# Design review: a minibinder against a VRR-NUC domain-containing protein

The starting design is a 67-residue minibinder that sets a three-stranded sheet against a VRR-NUC domain-containing protein from Pseudomonadota. All structures here are computer models, and every effect on binding is predicted from them rather than measured.

Target sequence, possibly one domain of the protein: MRCEDTPEVPNQSRRSKKSDIEAEEQVVVVDQFRVEYADVGYLLIHIPNGGSRKNRYEGWRLKRQGARKGVSDLLLPVARGGFHMLWIEFKARPPFDAPVTPHQAEWIRLMREQGCQAQVCLGVDAAMACLRTYMAMPPTVVMMPSER

Starting design: QPSLDDGVRLTKVRAKTSPDGRVLARLVLQDKETEVFRLYIYRAPSKEELLASAPPDVREVFERVLQ

Predicted complex (target, then binder):
Amino acid sequence: MRCEDTPEVPNQSRRSKKSDIEAEEQVVVVDQFRVEYADVGYLLIHIPNGGSRKNRYEGWRLKRQGARKGVSDLLLPVARGGFHMLWIEFKARPPFDAPVTPHQAEWIRLMREQGCQAQVCLGVDAAMACLRTYMAMPPTVVMMPSER
Amino acid sequence: QPSLDDGVRLTKVRAKTSPDGRVLARLVLQDKETEVFRLYIYRAPSKEELLASAPPDVREVFERVLQ
């Protein structure tokens, strides 16, 4: 009488403890930024990186729609310090932090190459420090060169 | 147009050439009085056209980064 015990989906089908902590802390970052920076707080947005993938067709469809591995979790499209915008690869606080994957590191490199600021932040305190440092920089004004 | 005179600080310059020869360049100047950053973006079909369109002092900067 063990058939009913066997097919239970293992813990890997449920979100891991590290993933739950990361998601909870990310909410805190978003909420706290919106309070501290009321004028632009709604511009701090989450980029859904993988969505729900119930089958291979759904994964293929999302890729065709432009989903890409390694895109950072948070984007602040506010121009400061000579940068276009800020990307944050968010991780839970140590010791619950997941490693930065090669795809994530490549995205950060690509965004820096394009003139964005991009950083890995471990936990709420690091992310808020990053956001405050970024917002403390003078504005970036995008200039149109003389057109002929 | 950008100018590299005494009133600004050059803070960043980056230029990249695509495989097909197109060039994208970014020039960031900081106003010394206001501290505001001004970002200039140049798009050209070739390195030669980018350099031809740039003021002389900016051209020298672009020449260095495209080496």

The binder's third strand pairs with a short target strand, with backbone hydrogen bonds from Phe37 to target Pro139 and Val141, and from Leu39 to target Val141 and Met143. The other two strands reach a target helix, where binder Arg14 and Lys16 meet Glu113 and binder Arg26 hydrogen-bonds to Gln114. Throughout, residues numbered 80 or higher are the target's, and the rest are the binder's.

1. L24Y/V28Q/E35L/L39Y scores below the starting design, which remains the working design. Leu39 originally rests against target His84, Thr140 and Val142, Glu35 lies on Pro138, Val28 grazes Gly82, and Leu24 has no lasting contact. The candidate cannot be placed reliably, so its contacts are unknown. A bulky tyrosine may crowd the paired strands at position 39, but the four mutations cannot be separated.

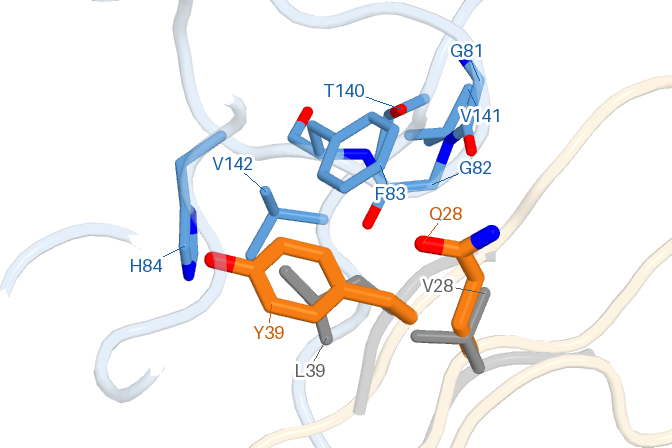
L39Y and V28Q laid onto the earlier pose near target Gly82, His84 and Val142, with old side chains gray, new ones orange and target residues blue. In every panel, a dashed line is a polar contact in that particular model; the description keeps to bonds found in a majority of the models.

2. F37E/Y42K is predicted to bind worse and is dropped. The Phe37 ring sits against target Gly81, Gly82 and Pro138, whereas Tyr42 has no regular partner. Glycines leave their backbone exposed for a flat ring to cover, and a charged glutamate probably suits that surface poorly, although the candidate's pose is too uncertain to show this.

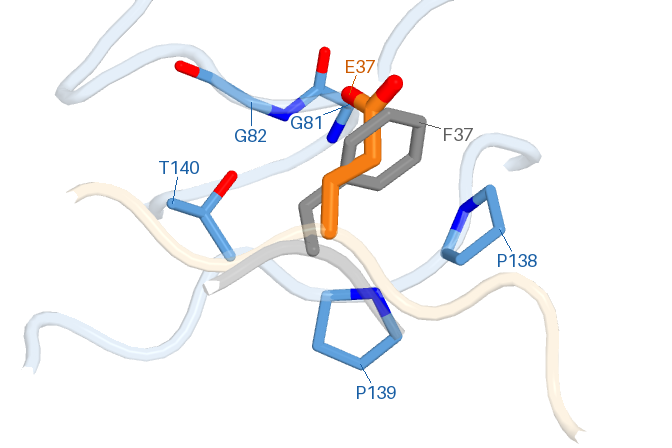
F37E laid onto the earlier pose, beside target Gly81, Gly82 and Pro138.

3. K12R/Y42F scores above the working design and replaces it. On the first strand, Lys12 only brushes target Phe83, while arginine lies against it and hydrogen-bonds to the Gly82 backbone. Binder Val28 settles onto Gly82, and Arg26 trades a hydrogen bond to Gln114 for one to the Glu113 backbone. Position 42 stays out of steady contact, so arginine, whose flat end can both stack and donate hydrogen bonds, is the likelier contributor.

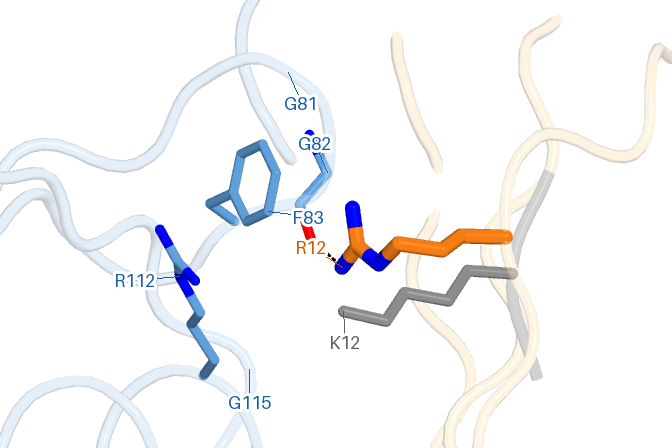
K12R with target Gly81, Gly82 and Phe83.

4. Q1G/R14F/R38H/A52S is predicted to be helpful, and all four mutations carry forward. Arg14, by now hydrogen-bonded to the target's Arg112 backbone, gives way to a phenylalanine resting on Glu113. His38 keeps the contact arginine has with Met143. Gly1 loses glutamine's faint touch on Ser146 and Arg148, and position 52, in the first helix, engages nothing on the target. The new ring packing may help, but its share is unknown.

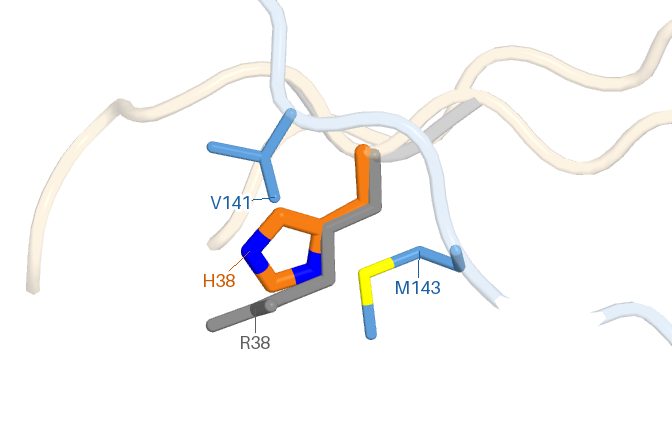
R38H beside target Val141 and Met143.

5. K16N/F37V scores far below the working design and is set aside. Lys16 forms a salt bridge with target Glu113, which a short, neutral asparagine cannot reproduce. Valine suits a strand but has much less surface than Phe37 to spread over Gly81, Gly82 and Pro138. Either loss could explain why no dependable binding arrangement emerges.

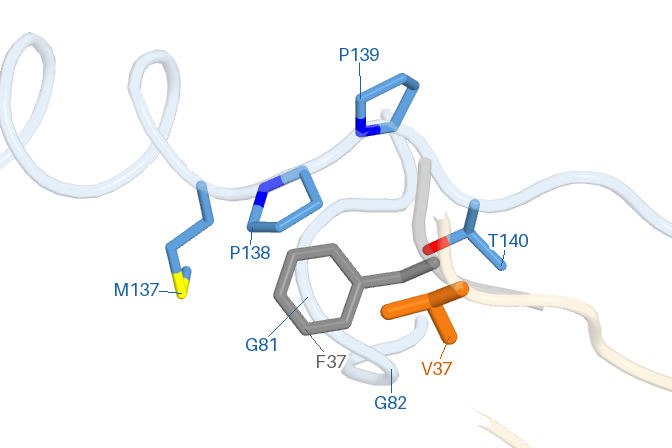
F37V among target Gly81, Gly82, Pro138 and Pro139.

6. V36I is predicted to bind better and joins the working design. This third-strand position contacts target Val141 before and after, and isoleucine's extra carbon plausibly makes the hydrophobic fit closer. Binder Arg12 also gains a hydrogen bond to the Gly81 backbone. The improvement belongs to this single mutation, though part of its effect may be indirect.

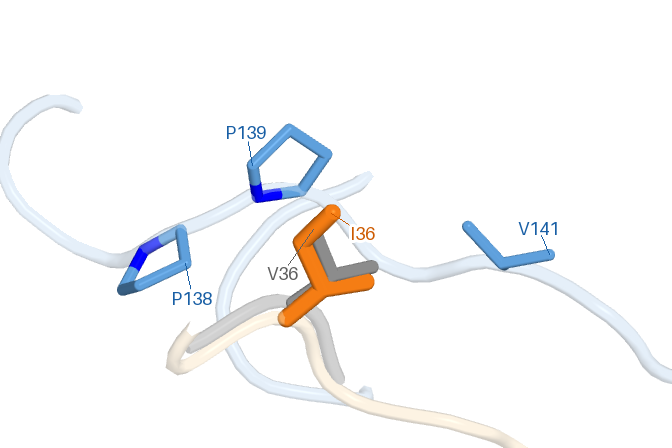
V36I next to target Pro138, Pro139 and Val141.

7. R12N/F14R/F37V/L39H is predicted to be very harmful and is discarded. It removes the arginine on target Gly81 and Phe83, the ring on Glu113, and the hydrophobic side chains of both strand-pairing residues. Histidine is more polar than Leu39 and may fit poorly against Thr140 and Val142. With so much changed and no trustworthy pose, no single cause can be assigned.

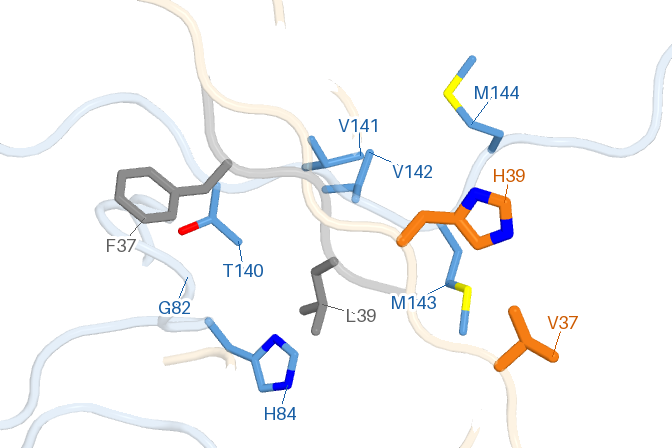
L39H and F37V with target Gly82, His84, Thr140 and Val142.

8. G7S/P45R/A54V scores above the working design and is adopted. All three positions lie in binder loops, and none holds a contact with the target before or after. The only new feature is that binder Lys16 comes close to the like-charged target Arg109, which would ordinarily be unfavorable. The contacts do not explain this gain.

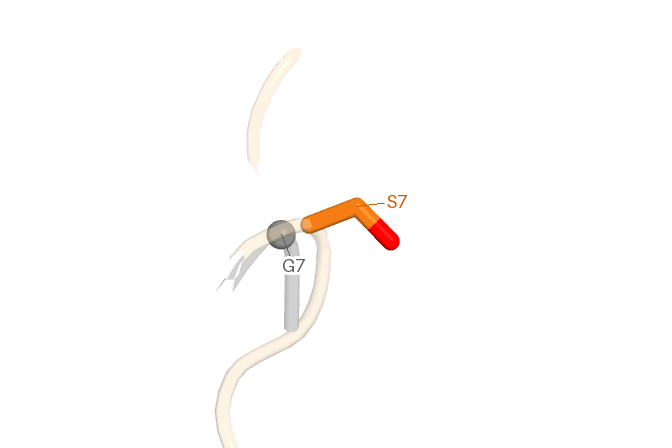
G7S, with no target residue near enough to be drawn.

9. K16Q/E35S/Y40H is predicted to bind much worse, so the working design stands. Gln16 only skims target Glu113 and Gln114, giving up lysine's packing and salt bridge. Binder Arg26 also loses its hydrogen bond to the Glu113 backbone, although Leu39 picks up His84. Since Ser35 still meets Pro138 and His40 still meets Met143, the reduced contact with the target helix is the most plausible cause.

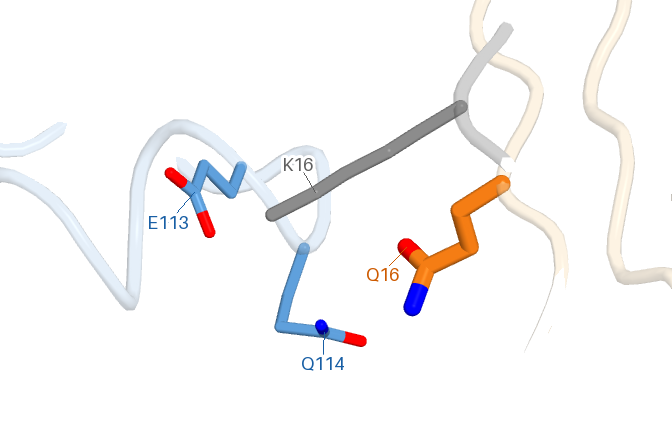
K16Q facing target Glu113 and Gln114.

10. E35Y/I36W/H38Y scores far below the working design and is not kept. Along the third strand, Trp36 adds target Pro139 to its Val141 contact and Tyr38 adds Val141 to Met143, while Tyr35 nearly loses the Pro138 contact that glutamate makes. Touching more residues is evidently not enough. Three large aromatics may fit this narrow stretch awkwardly, but the contacts give no clear reason for so large a drop.

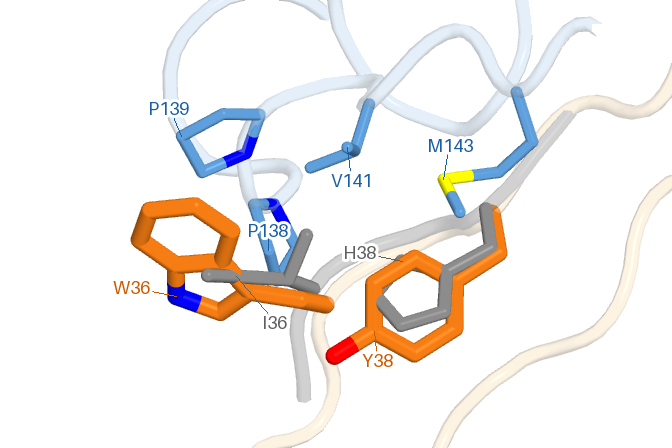
I36W and H38Y along target Pro138, Pro139, Val141 and Met143.

11. R12N/F37L/Y40S is predicted to be strongly harmful and is left behind. Each mutation shrinks a packing side chain: Arg12 on target Phe83, Phe37 on the glycine pair and Pro138, and Tyr40 on Met143. The model finds no convincing placement for the candidate. Leucine's hydrophobicity may be no substitute for a ring at position 37, though the other two losses could also be responsible.

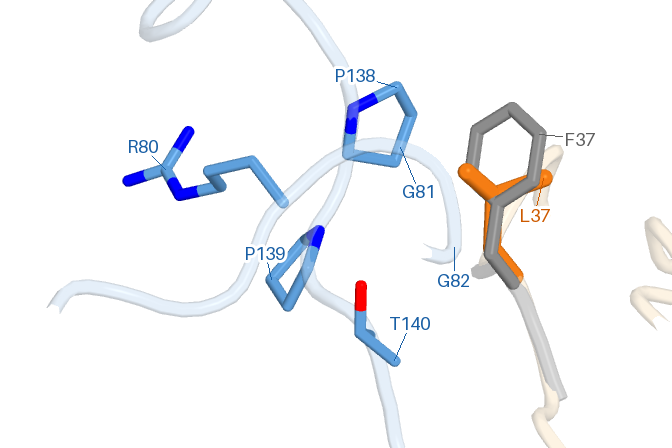
F37L laid onto the earlier pose, near target Gly81, Gly82 and Pro138.

12. T11V/L24Y/V65A is predicted to bind better and becomes the working design. Tyr24, on the second strand, lightly touches target Glu113 and Gln114, where leucine has no stable contact. Positions 11 and 65 remain unengaged. Binder Arg26 exchanges packing on Gln114 for a hydrogen bond to the Arg112 backbone, and Gly1 forms a backbone hydrogen bond with Pro145. These adjustments may matter more than the tyrosine's own contact.

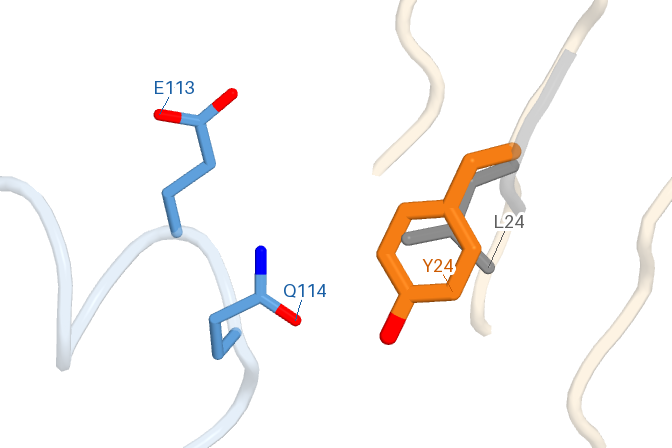
L24Y beside target Glu113 and Gln114.

13. R26Y/E35M/F37Q scores far below the working design and is rejected. Arg26 hydrogen-bonds to the backbones of target Arg112 and Glu113 and rests on Gly115. Arginine suits the exposed carbonyls at a helix end, and tyrosine offers neither its charge nor its several donors. Glutamine meanwhile replaces the Phe37 ring with a polar group, and methionine replaces Glu35 beside Pro138. The new pose is unresolved, so any of these may contribute.

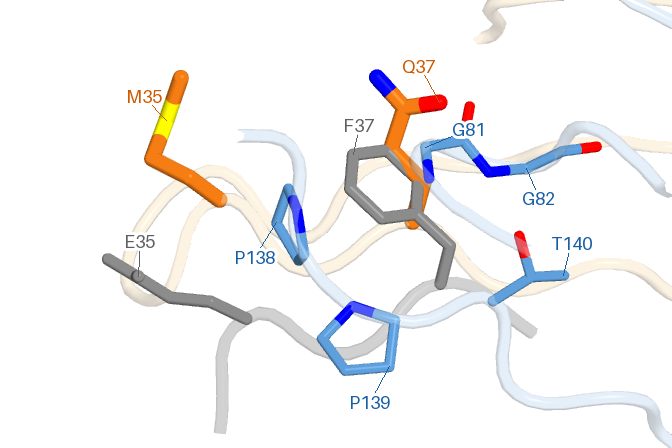
F37Q and E35M near target Gly81, Gly82 and Pro138.

14. With R12I/V28T/F37V, predicted binding is much worse, and the working design is unchanged. All three original residues meet the same target loop: Arg12 at Gly81 and Phe83, Val28 at Gly82, and Phe37 at both glycines. Isoleucine has no side-chain donor, threonine adds polarity, and valine has less reach. Together they probably undo the fit to this loop, though the candidate's contacts cannot be read with confidence.

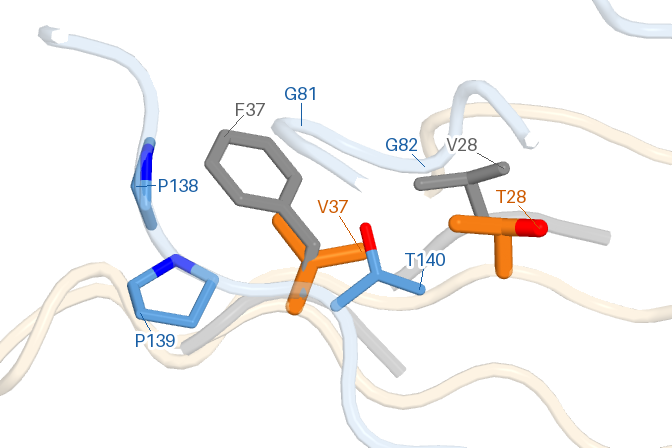
F37V and V28T with target Gly81, Gly82 and Pro138.

15. Y40I is predicted to be very harmful, so tyrosine stays. Tyr40 lies against target Met143, while isoleucine contacts Pro145 instead. Binder Gly1 loses its backbone hydrogen bonds to Pro145 and Glu147, and Arg26 loses its bond to Arg112. A new backbone bond from Ile41 to Met143 does not compensate, nor does packing by Arg26 on Gln114 and Leu39 on His84. The tyrosine may help position the target's tail where the binder's N-terminus can reach it.

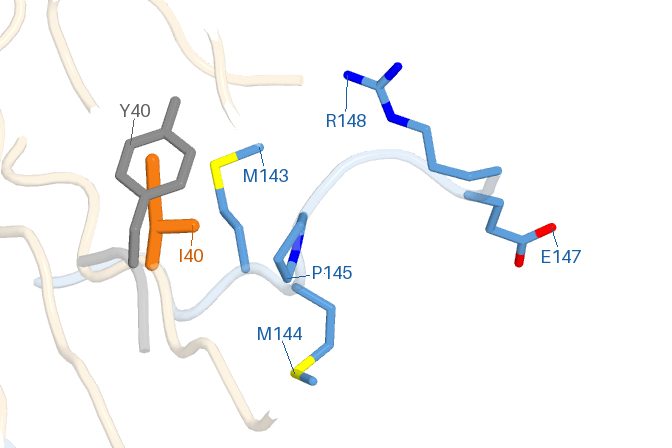
Y40I with target Met143, Pro145 and Glu147.

16. R12I/Q30F/E35Q scores far below the working design and is not carried forward. Isoleucine removes the arginine that bonds to target Gly81 and lies on Phe83. Near Pro138, the marginally involved Gln30 becomes a bulky ring and Glu35 loses its charge. No reliable pose results even with Phe37 intact. Losing Arg12 is a reasonable explanation, but the changes near Pro138 cannot be excluded.

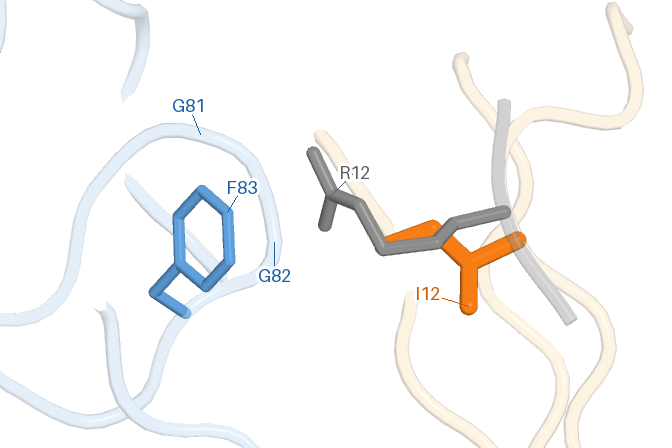
R12I beside target Gly81, Gly82 and Phe83.

The best design overall is candidate 12, which carries Q1G/G7S/T11V/K12R/R14F/L24Y/V36I/R38H/Y42F/P45R/A52S/A54V/V65A. It scores far above the starting design, and its interface is predicted with confidence.

Final design: GPSLDDSVRLVRVFAKTSPDGRVYARLVLQDKETEIFHLYIFRARSKEELLSSVPPDVREVFERALQ

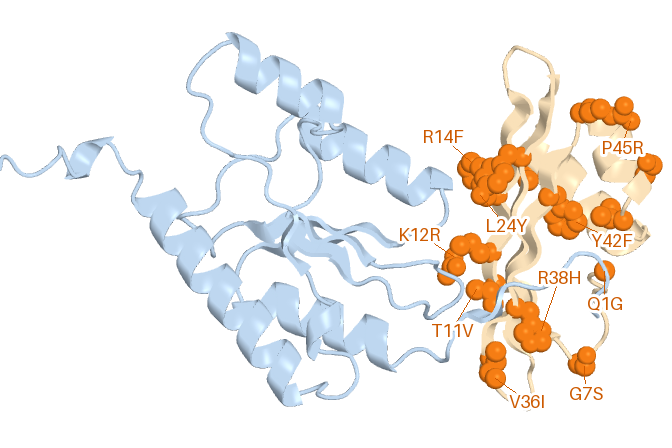
The whole final complex, with the target pale blue, the binder pale orange and side chains that differ from the start as orange spheres.

The predictions favor a binder that pairs a strand with target Pro139 to Met143 through the backbones of positions 37 and 39. Along that strand they favor phenylalanine at 37 over Gly81, Gly82 and Pro138, leucine at 39 against Thr140 and Val142, isoleucine at 36 on Val141, and tyrosine at 40 on Met143. Only the last two preferences rest on single mutations. His38 also packs on Met143, and Gly1 adds backbone bonds to the target's tail.

Beside the strand, they favor long, positively charged side chains: Arg12 for the Gly81 to Phe83 loop, Lys16 for a salt bridge with Glu113, and Arg26 for the backbone at the helix end. Phe14 on Glu113 and Val28 on Gly82 supply nonpolar packing. The changes to avoid are smaller or polar residues at 37, isoleucine at 40, loss of those positive side chains, polar rings at 39, and large aromatics at 35, 36 and 38 together. Glu35 is also worth keeping, since every candidate that replaces it scores lower, though always alongside other mutations.